Researcher: The target is the acylphosphatase-like domain-containing protein from an unclassified Candidatus Micrarchaeota.
Target sequence: MSEMVQTTVMVQGDVDSQKFKAACTNAARALALKGTINPLGQGSAKVVVRGRKDAITAFTAKLSGMGAETVNVLHTIPVNQAKQGYLNFTT
Starting nanobody, numbered straight along the chain: QVQLQESGGGLVQAGGSLRLSCAASGNPRDFLVLGWYRQAPGKEREFVAAIGYSGNTAYADSVKGRFTISRDNAKNTVYLQMNSLKPEDTAVYYCASFLGDYWGQGTQVTVSS

Predicted complex (target, then binder):
């Protein structure tokens, strides 16, 4: 049984496009992940996802196939230690 | 709740180095992912670097190989070592909490030719 976690990921590449944001949203929803994507400027974005650890692993693997040139996982924390709550995945 | 205090900015010649520091205080869950943005006059704020509590890092392409982010968890402090500085690096640098959307007042870095 996979642990419920929250993971912060930094992505770089063509990650400001509506195509990437839609693909990211669709992939997250298909994997039952909650969270958000926030552009940081100059082809960088922060993605925060919450859900099953195995689903998050699958999600981060998909990011490269959707146009992210780099994917850096910065932090993972169990959801009972995370401050922010999420109801869905938003852009 | 979370306070972020930057220091270490200043005037430096191109090719020089500066080290920025950011001391974080407040709820530790708000500074698990810390980092830096910068904003030059007339431009939008841009990501520079971030570091997670366990030491994983990410850098903007424009600073890779020149800037190094690190943290001292015992002191709740994050550092940005900036080497090989260019005039394009001139900006106000903000320490930020990437989970709580907090950032400090900023520290000016000016790189002259």
């Amino acid at each position: 049984m996979s642990e419920m976690v929250q993971t912060t990921v930094m992505v770089q590449g063509d990650v400001d496009s509506q195509k990437f944001k839609a693909a990211c949203t669709n992939a997250a929803r298909a994997l039952a992940l909650k969270g958000t994507i926030n552009p940081l400027g100059q082809g960088s974005a922060k993605v925060v996802v919450r859900g099953r650890k195995d689903a998050i692993t699958a999600f981060t693997a998909k990011l490269s196939g959707m146009g992210a040139e780099t994917v850096n996982v910065l932090h993972t924390i169990p959801v009972n230690q995370a401050k922010q709550g999420y109801l869905n995945f938003t852009t | 709740q979370v306070q972020l205090q930057e220091s270490g900015g200043g005037l430096v010649q191109a090719g020089g180095s500066l080290r920025l520091s950011c001391a974080a205080s407040g709820n530790p869950r708000d500074f698990l992912v810390l980092g830096w943005y910068r904003q030059a006059p007339g431009k939008e704020r841009e990501f520079v670097a971030a570091i997670g509590y366990s030491g994983n890092t990410a850098y903007a392409d424009s600073v890779k190989g020149r800037f190094t982010i690190s943290r001292d968890n015992a002191k709740n402090t994050v550092y940005l070592q900036m080497n090989s500085l260019k005039p394009e690096d001139t900006a106000v640098y903000y320490c930020a909490s990437f989970l709580g959307d907090y950032w400090g007042q900023g520290t000016q870095v000016t790189v002259s030719s």
Every structure and every verdict on binding here is computed, not measured. The first substitution is p.Asn56Val in CDR2. What does Asn56 do in the template?

Modeller: Its side chain hydrogen-bonds to the backbone of the target's Val73 and lies against the target's Leu74. With valine there, the design is predicted to bind more weakly, so the template stays as it is. The model gives no trustworthy placement for the variant, so its new contacts can't be read. A likely reason is that valine is nonpolar where asparagine is polar.

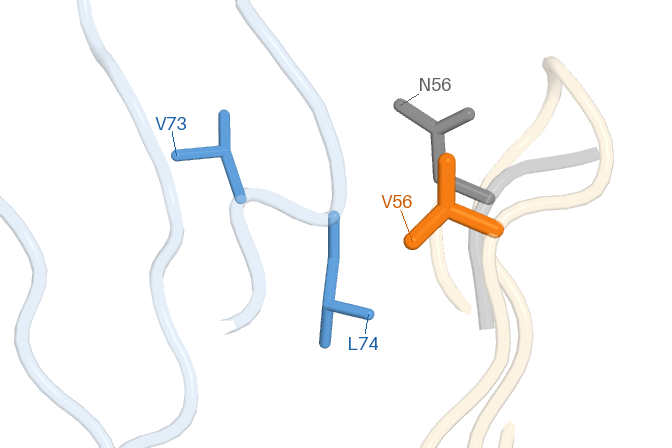
Close-up of p.Asn56Val, with the old side chain gray, the new one orange and the target's Val73 and Leu74 blue. Here and below, any dashes link polar atoms that lie close in one sampled model; the discussion ignores those that don't recur across predictions.

Researcher: Next, four substitutions together: p.Asp30Tyr in CDR1, p.Ser54Pro in CDR2, and p.Phe98Leu and p.Leu99Gln in CDR3.

Modeller: Asp30 forms a salt bridge with the target's Lys83. Phe98 rests on the target's Met10 and Lys46, and its backbone hydrogen-bonds to Lys46. Ser54 and Leu99 have only light contact, with His75 and Thr8 of the target. The predicted effect of the set is strongly negative, and the template is kept. The pose is too uncertain to show new contacts. Losing the negative charge opposite Lys83 may contribute, but four changes at once can't be separated.

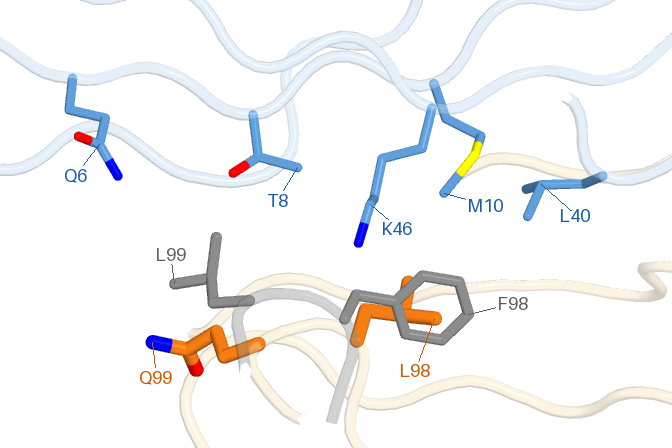
Close-up of p.Phe98Leu and p.Leu99Gln near the target's Thr8, Met10, Leu40 and Lys46.

Researcher: What about p.Ala58Phe, alone, in CDR2?

Modeller: Ala58 is a small residue resting against the target's Met10 and Asn72. The calculation strongly disfavors phenylalanine here, and the template doesn't change. No dependable pose emerges. Since this is the only substitution, the loss belongs to it, and the probable cause is size: phenylalanine is far bulkier than alanine, at a spot already close to the target.

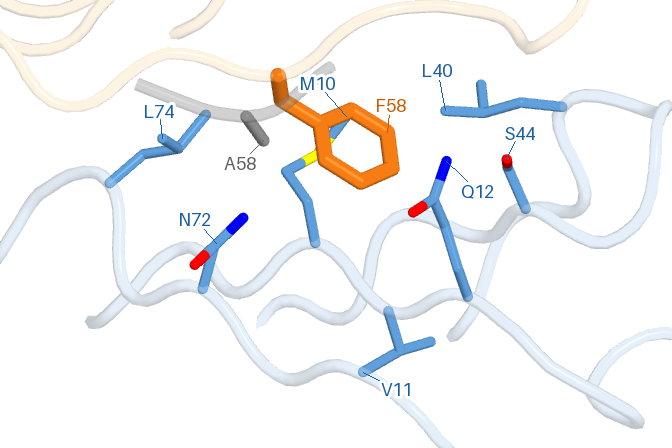
Close-up of p.Ala58Phe, with the target's Met10, Asn72 and Leu74 among the residues drawn.

Researcher: Now p.Val33Ile in CDR1 with p.Tyr102Val in CDR3.

Modeller: Val33 sits against the target's Thr8, Leu74 and His75, while Tyr102 makes slight contact with the target's Lys83. Predicted affinity is essentially unchanged, so the template carries on without these substitutions. Ile33 keeps all three of valine's contacts, and Val102 has no lasting one. Isoleucine is only a little larger than valine and equally nonpolar, which probably explains why it fits.

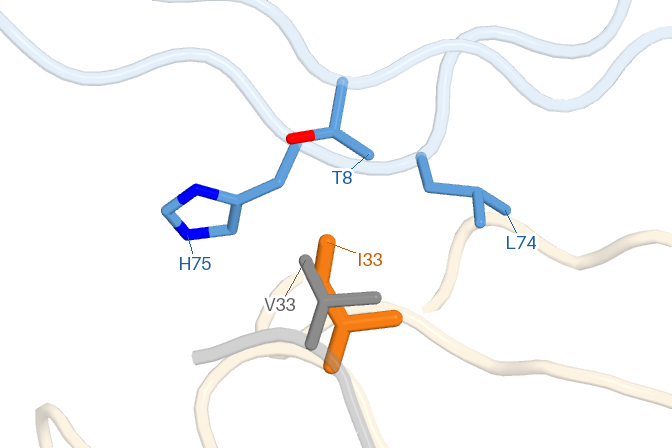
Close-up of p.Val33Ile beside the target's Thr8, Leu74 and His75.

Researcher: And p.Asp30Pro in CDR1 together with p.Thr57Phe in CDR2?

Modeller: Asp30 again brings its salt bridge with the target's Lys83; Thr57 only grazes the target's Asn72 and Leu74. Predicted affinity falls sharply, and the template stands. The new contacts can't be read with confidence. Proline has no charge to offer Lys83, a plausible part of the loss, though the larger residue at 57 could share the blame.

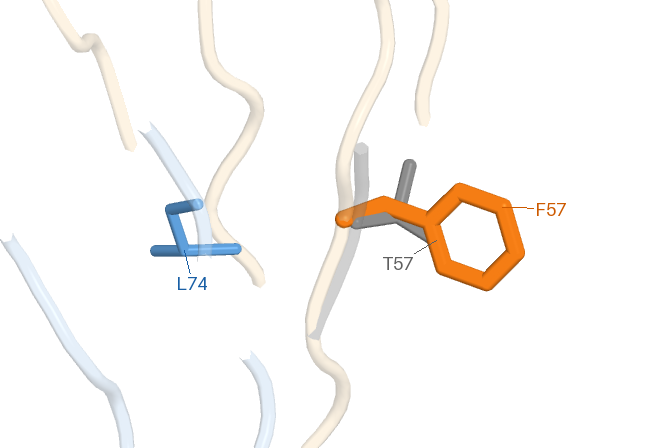
Close-up of p.Thr57Phe near the target's Leu74, with the variant laid onto the earlier design's pose.

Researcher: Try p.Asp30Tyr with p.Tyr53Ser, one in CDR1 and one in CDR2.

Modeller: Asp30 holds the same salt bridge, and Tyr53 lightly touches the target's His75. This pair is expected to hurt binding badly, so neither substitution is adopted. Once more the predicted pose is unreliable. Tyrosine is uncharged, so it can't replace aspartate's attraction to Lys83. That is the likelier cause, although the smaller serine at 53 isn't ruled out.

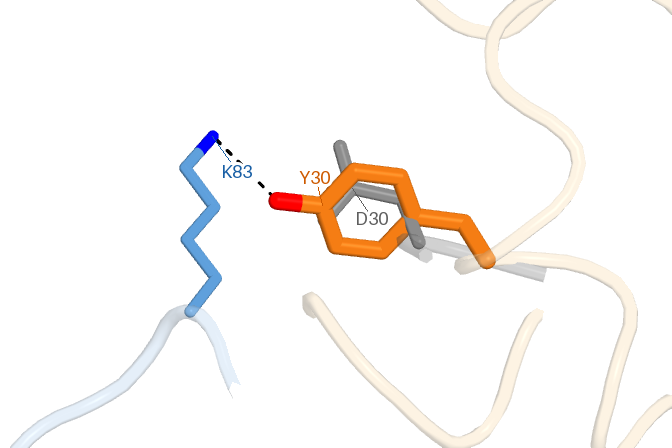
Close-up of p.Asp30Tyr facing the target's Lys83.

Researcher: The next design joins p.Asn56Met in CDR2 to p.Phe98Tyr in CDR3.

Modeller: In the template, Asn56 hydrogen-bonds through its side chain to the backbone of Val73 and touches Leu74, while Phe98 covers Met10 and Lys46 and hydrogen-bonds to Lys46 through its own backbone. All of those partners are the target's. The combination is predicted to bind much more weakly, and the template is retained. No clear pose is available. Methionine, like valine, is nonpolar at position 56, which may matter; how much tyrosine adds to the loss is unknown.

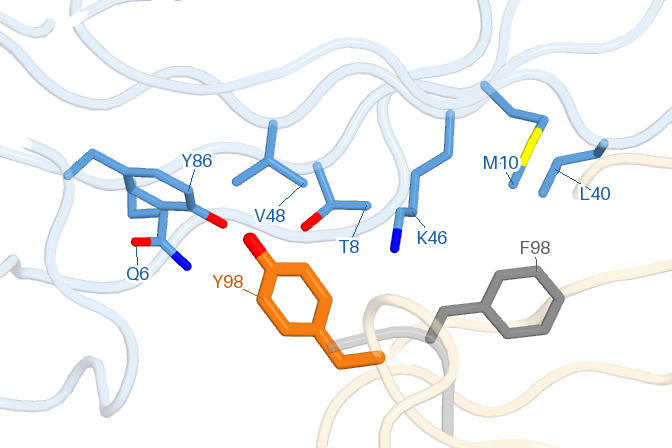
Close-up of p.Phe98Tyr near the target's Met10, Leu40 and Lys46, with the variant laid onto the earlier design's pose.

Researcher: Consider p.Arg29Glu by itself, in CDR1. It reverses a charge.

Modeller: Arg29 lies on the target's Gln81, and its side chain hydrogen-bonds to that residue's backbone. The calculation finds next to no difference, so the template keeps its arginine. Glu29 now rests against the target's Lys83 instead. The attraction between opposite charges may make up for the lost hydrogen bond.

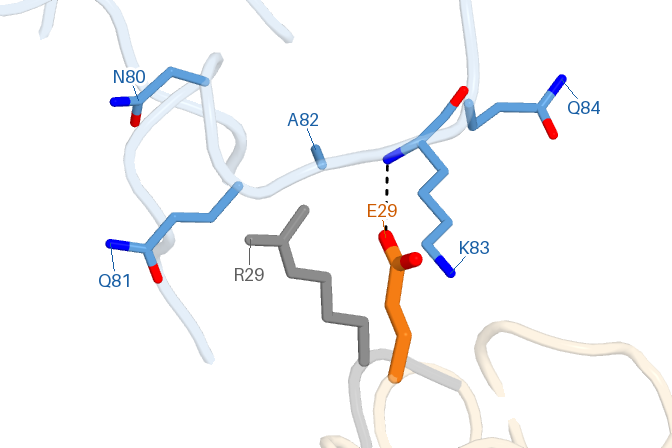
Close-up of p.Arg29Glu near the target's Gln81 and Lys83.

Researcher: Then p.Arg29Glu returns with three others: p.Leu32Tyr in CDR1, and p.Tyr53Trp and p.Thr57Ile in CDR2.

Modeller: Arg29 has the Gln81 contacts just described. Leu32 lies on the target's His75, Tyr53 lightly touches His75, and Thr57 grazes Asn72 and Leu74. Together the four are favored by the calculation, and this design becomes the template. Tyr32 now covers the target's Ile77 as well as His75. Glu29 has slight contact with Gln81 and Lys83, while Trp53 and Ile57 touch what their predecessors did. Tyrosine's larger aromatic side chain may help, but the gain belongs to the group; only p.Arg29Glu has been seen alone, and there it was neutral.

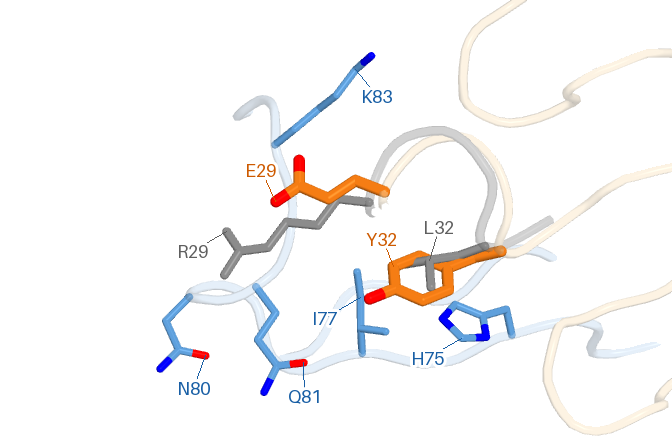
Close-up of p.Leu32Tyr and p.Arg29Glu near the target's His75, Ile77, Gln81 and Lys83.

Researcher: On that new template, p.Leu99Asp in CDR3.

Modeller: Leu99 is only loosely in contact with the target's Gln6 and Thr8. Predicted affinity rises with aspartate, and the substitution is carried forward. Asp99 has no stable contact with the target, so the contacts don't explain the gain. At most, one can infer that nonpolar leucine was doing little good beside two polar residues.

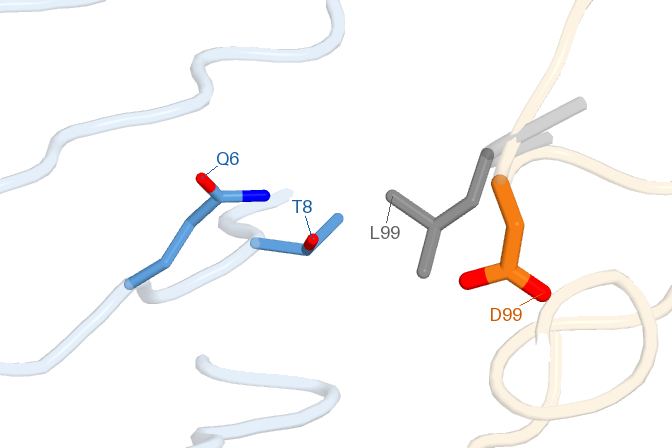
Close-up of p.Leu99Asp near the target's Gln6 and Thr8.

Researcher: Two CDR2 substitutions next: p.Ala50Gly and p.Asn56Glu.

Modeller: Ala50 is in slight contact with the target's Met10 and Leu74. Asn56 still has its side-chain hydrogen bond to the backbone of Val73 and its contact with Leu74. The pair is expected to hurt severely, leaving the template unaltered. The variant's pose can't be trusted. Glutamate is polar but longer than asparagine, so it may not fit the same space; the loss of alanine's small side chain could also count.

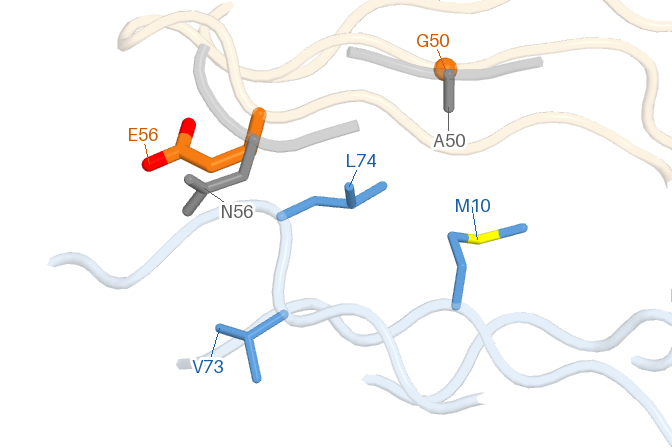
Close-up of p.Asn56Glu and p.Ala50Gly near the target's Met10, Val73 and Leu74.

Researcher: Does p.Gly100Met in CDR3 give the loop something to hold on with?

Modeller: Gly100 only skims the target's Lys46. The predicted effect is close to nil, and the template keeps glycine. Met100 has no lasting contact with the target. Its longer side chain apparently finds nothing to rest on, which would fit the flat result.

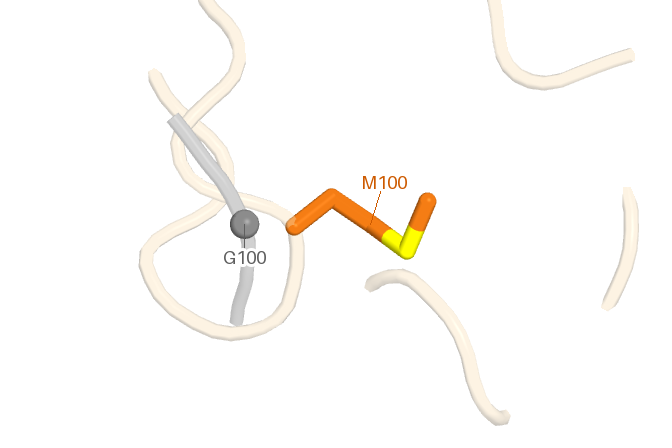
Close-up of p.Gly100Met, where no target residue is close enough to be drawn.

Researcher: Back in CDR2, p.Gly52Val with p.Trp53His.

Modeller: Gly52 lightly touches the target's Leu74, and Trp53 does the same with His75. The two together are strongly disfavored by the calculation, so both are dropped. There is no reliable pose to inspect. Valine adds bulk where glycine has no side chain, and histidine is smaller than tryptophan. Either could be responsible.

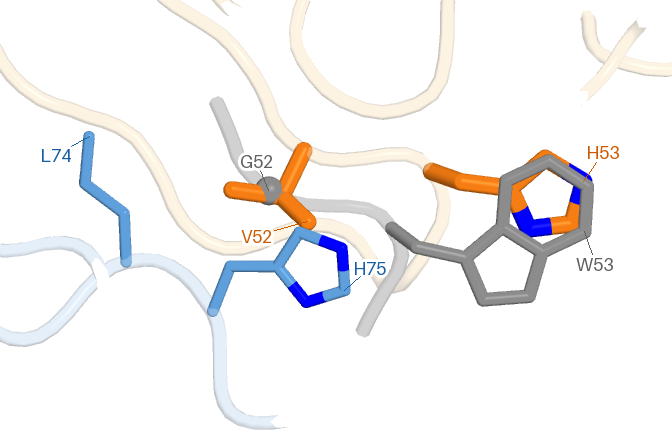
Close-up of p.Gly52Val and p.Trp53His near the target's Leu74 and His75.

Researcher: Next is p.Tyr32Gly in CDR1 with p.Asn56Asp in CDR2.

Modeller: Tyr32 covers the target's His75 and Ile77, and Asn56 has its usual contacts with Val73 and Leu74. Despite those contacts, the design is predicted to bind about as well as the template, which is left alone. Gly32 keeps only a trace of contact with His75. Asp56 gives up the hydrogen bond to Val73 but stays on Leu74, and the nanobody's Ala58 now reaches Leu74 too. Aspartate is polar and close to asparagine in size, which may be why it is tolerated.

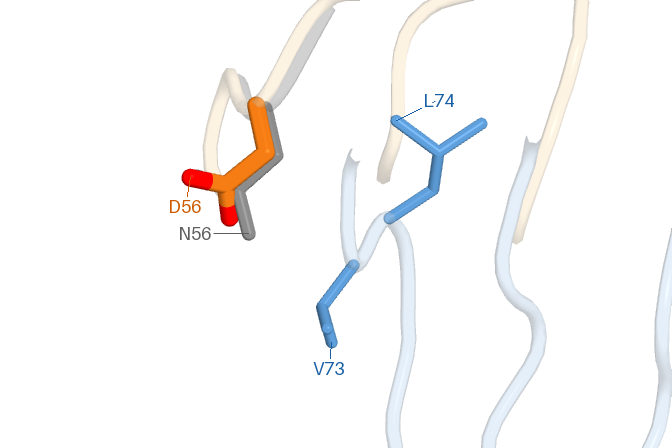
Close-up of p.Asn56Asp near the target's Val73 and Leu74.

Researcher: Now p.Phe31Leu in CDR1 and p.Ser54Asp in CDR2.

Modeller: Neither Phe31 nor Ser54 has a steady contact with the target. Even so, the pair is predicted to bind more tightly, and it becomes the template. Leu31 still touches nothing, and Asp54 comes lightly against His75. Most of the change is in the neighbors: Trp53 now lies firmly on His75, Tyr102 hydrogen-bonds to Lys83, and the Asn56 side chain bonds to the backbone of Leu74 instead of Val73. Val33 loses its contact with His75. The fuller aromatic contact at Trp53 may help, but the two substitutions can't be told apart.

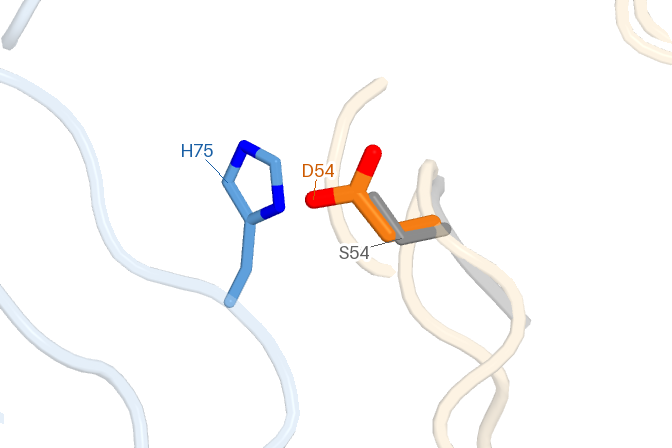
Close-up of p.Ser54Asp near the target's His75.

Researcher: And p.Asp54Glu in CDR2 with p.Phe98Gly in CDR3?

Modeller: Asp54 just reaches His75. Phe98 lies on the target's Met10 and Leu40, with its backbone hydrogen-bonded to Lys46. Predicted affinity drops steeply, and the template is kept. Gly98 retains the backbone bond to Lys46 but has no side chain to cover Met10 and Leu40. Glu54 has no steady contact, and Trp53 comes away from His75, while the backbones of Tyr59 and Asp61 hydrogen-bond to the target's Gln12. The missing aromatic side chain is the likely main loss, though p.Asp54Glu came with it.

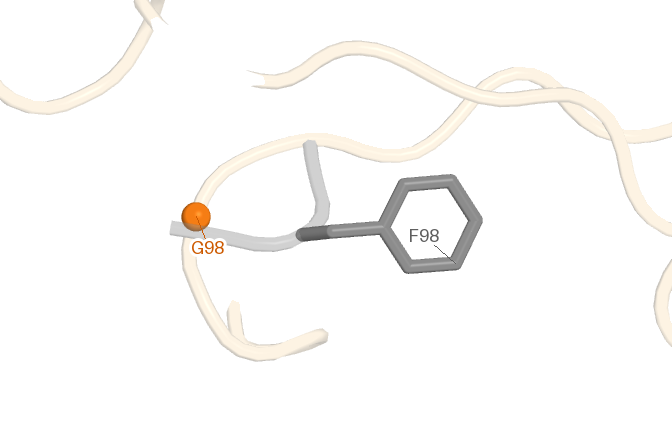
Close-up of p.Phe98Gly with the old binder laid onto the new pose, where no target residue is close enough to be drawn.

Researcher: Which design ends up as the best?

Modeller: The one carrying p.Arg29Glu, p.Phe31Leu, p.Leu32Tyr, p.Tyr53Trp, p.Ser54Asp, p.Thr57Ile and p.Leu99Asp. It is predicted to bind far more tightly than the starting nanobody, in a confidently modelled pose.
Best design: QVQLQESGGGLVQAGGSLRLSCAASGNPEDLYVLGWYRQAPGKEREFVAAIGWDGNIAYADSVKGRFTISRDNAKNTVYLQMNSLKPEDTAVYYCASFDGDYWGQGTQVTVSS

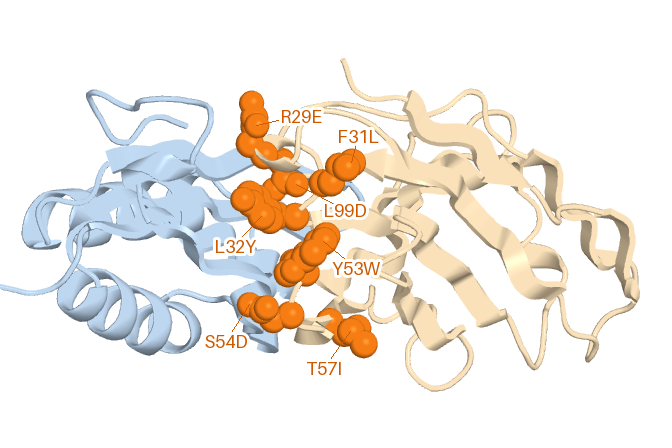
The whole final complex, with the target pale blue, the binder pale orange and the side chains that differ from the start as orange spheres.

Researcher: So what does this target want from a binder?

Modeller: The predictions favor a negative charge at position 30, opposite the target's Lys83. Every design that lost Asp30 fared far worse, though always with other changes. Glutamate at 29, also near Lys83, is neutral alone.

Position 98 favors phenylalanine over Met10 and Leu40. Leucine, tyrosine and glycine all appeared in designs that dropped sharply, never alone.

Around Leu74, the predictions favor compact residues. Ala58 should stay small, since phenylalanine alone was a large loss. Position 56 suits a short polar side chain: valine alone hurt, methionine and glutamate sat in losing pairs, and aspartate passed in a neutral one. Val33 can probably become isoleucine. Bulk at 52 or 57 is a risk, although isoleucine at 57 belongs to a winning group.

Near His75, a large aromatic residue at 53 looks best, as serine and histidine there both came in losing pairs. Tyr32 is less certain, because glycine was tolerated alongside p.Asn56Asp. Aspartate at 54 came in with a gain shared with p.Phe31Leu.

At 99, aspartate beats leucine on its own, for reasons the contacts don't show. The framework residue Phe47, on Met10, Leu40 and Ser44, was never varied, so keeping it is the cautious choice.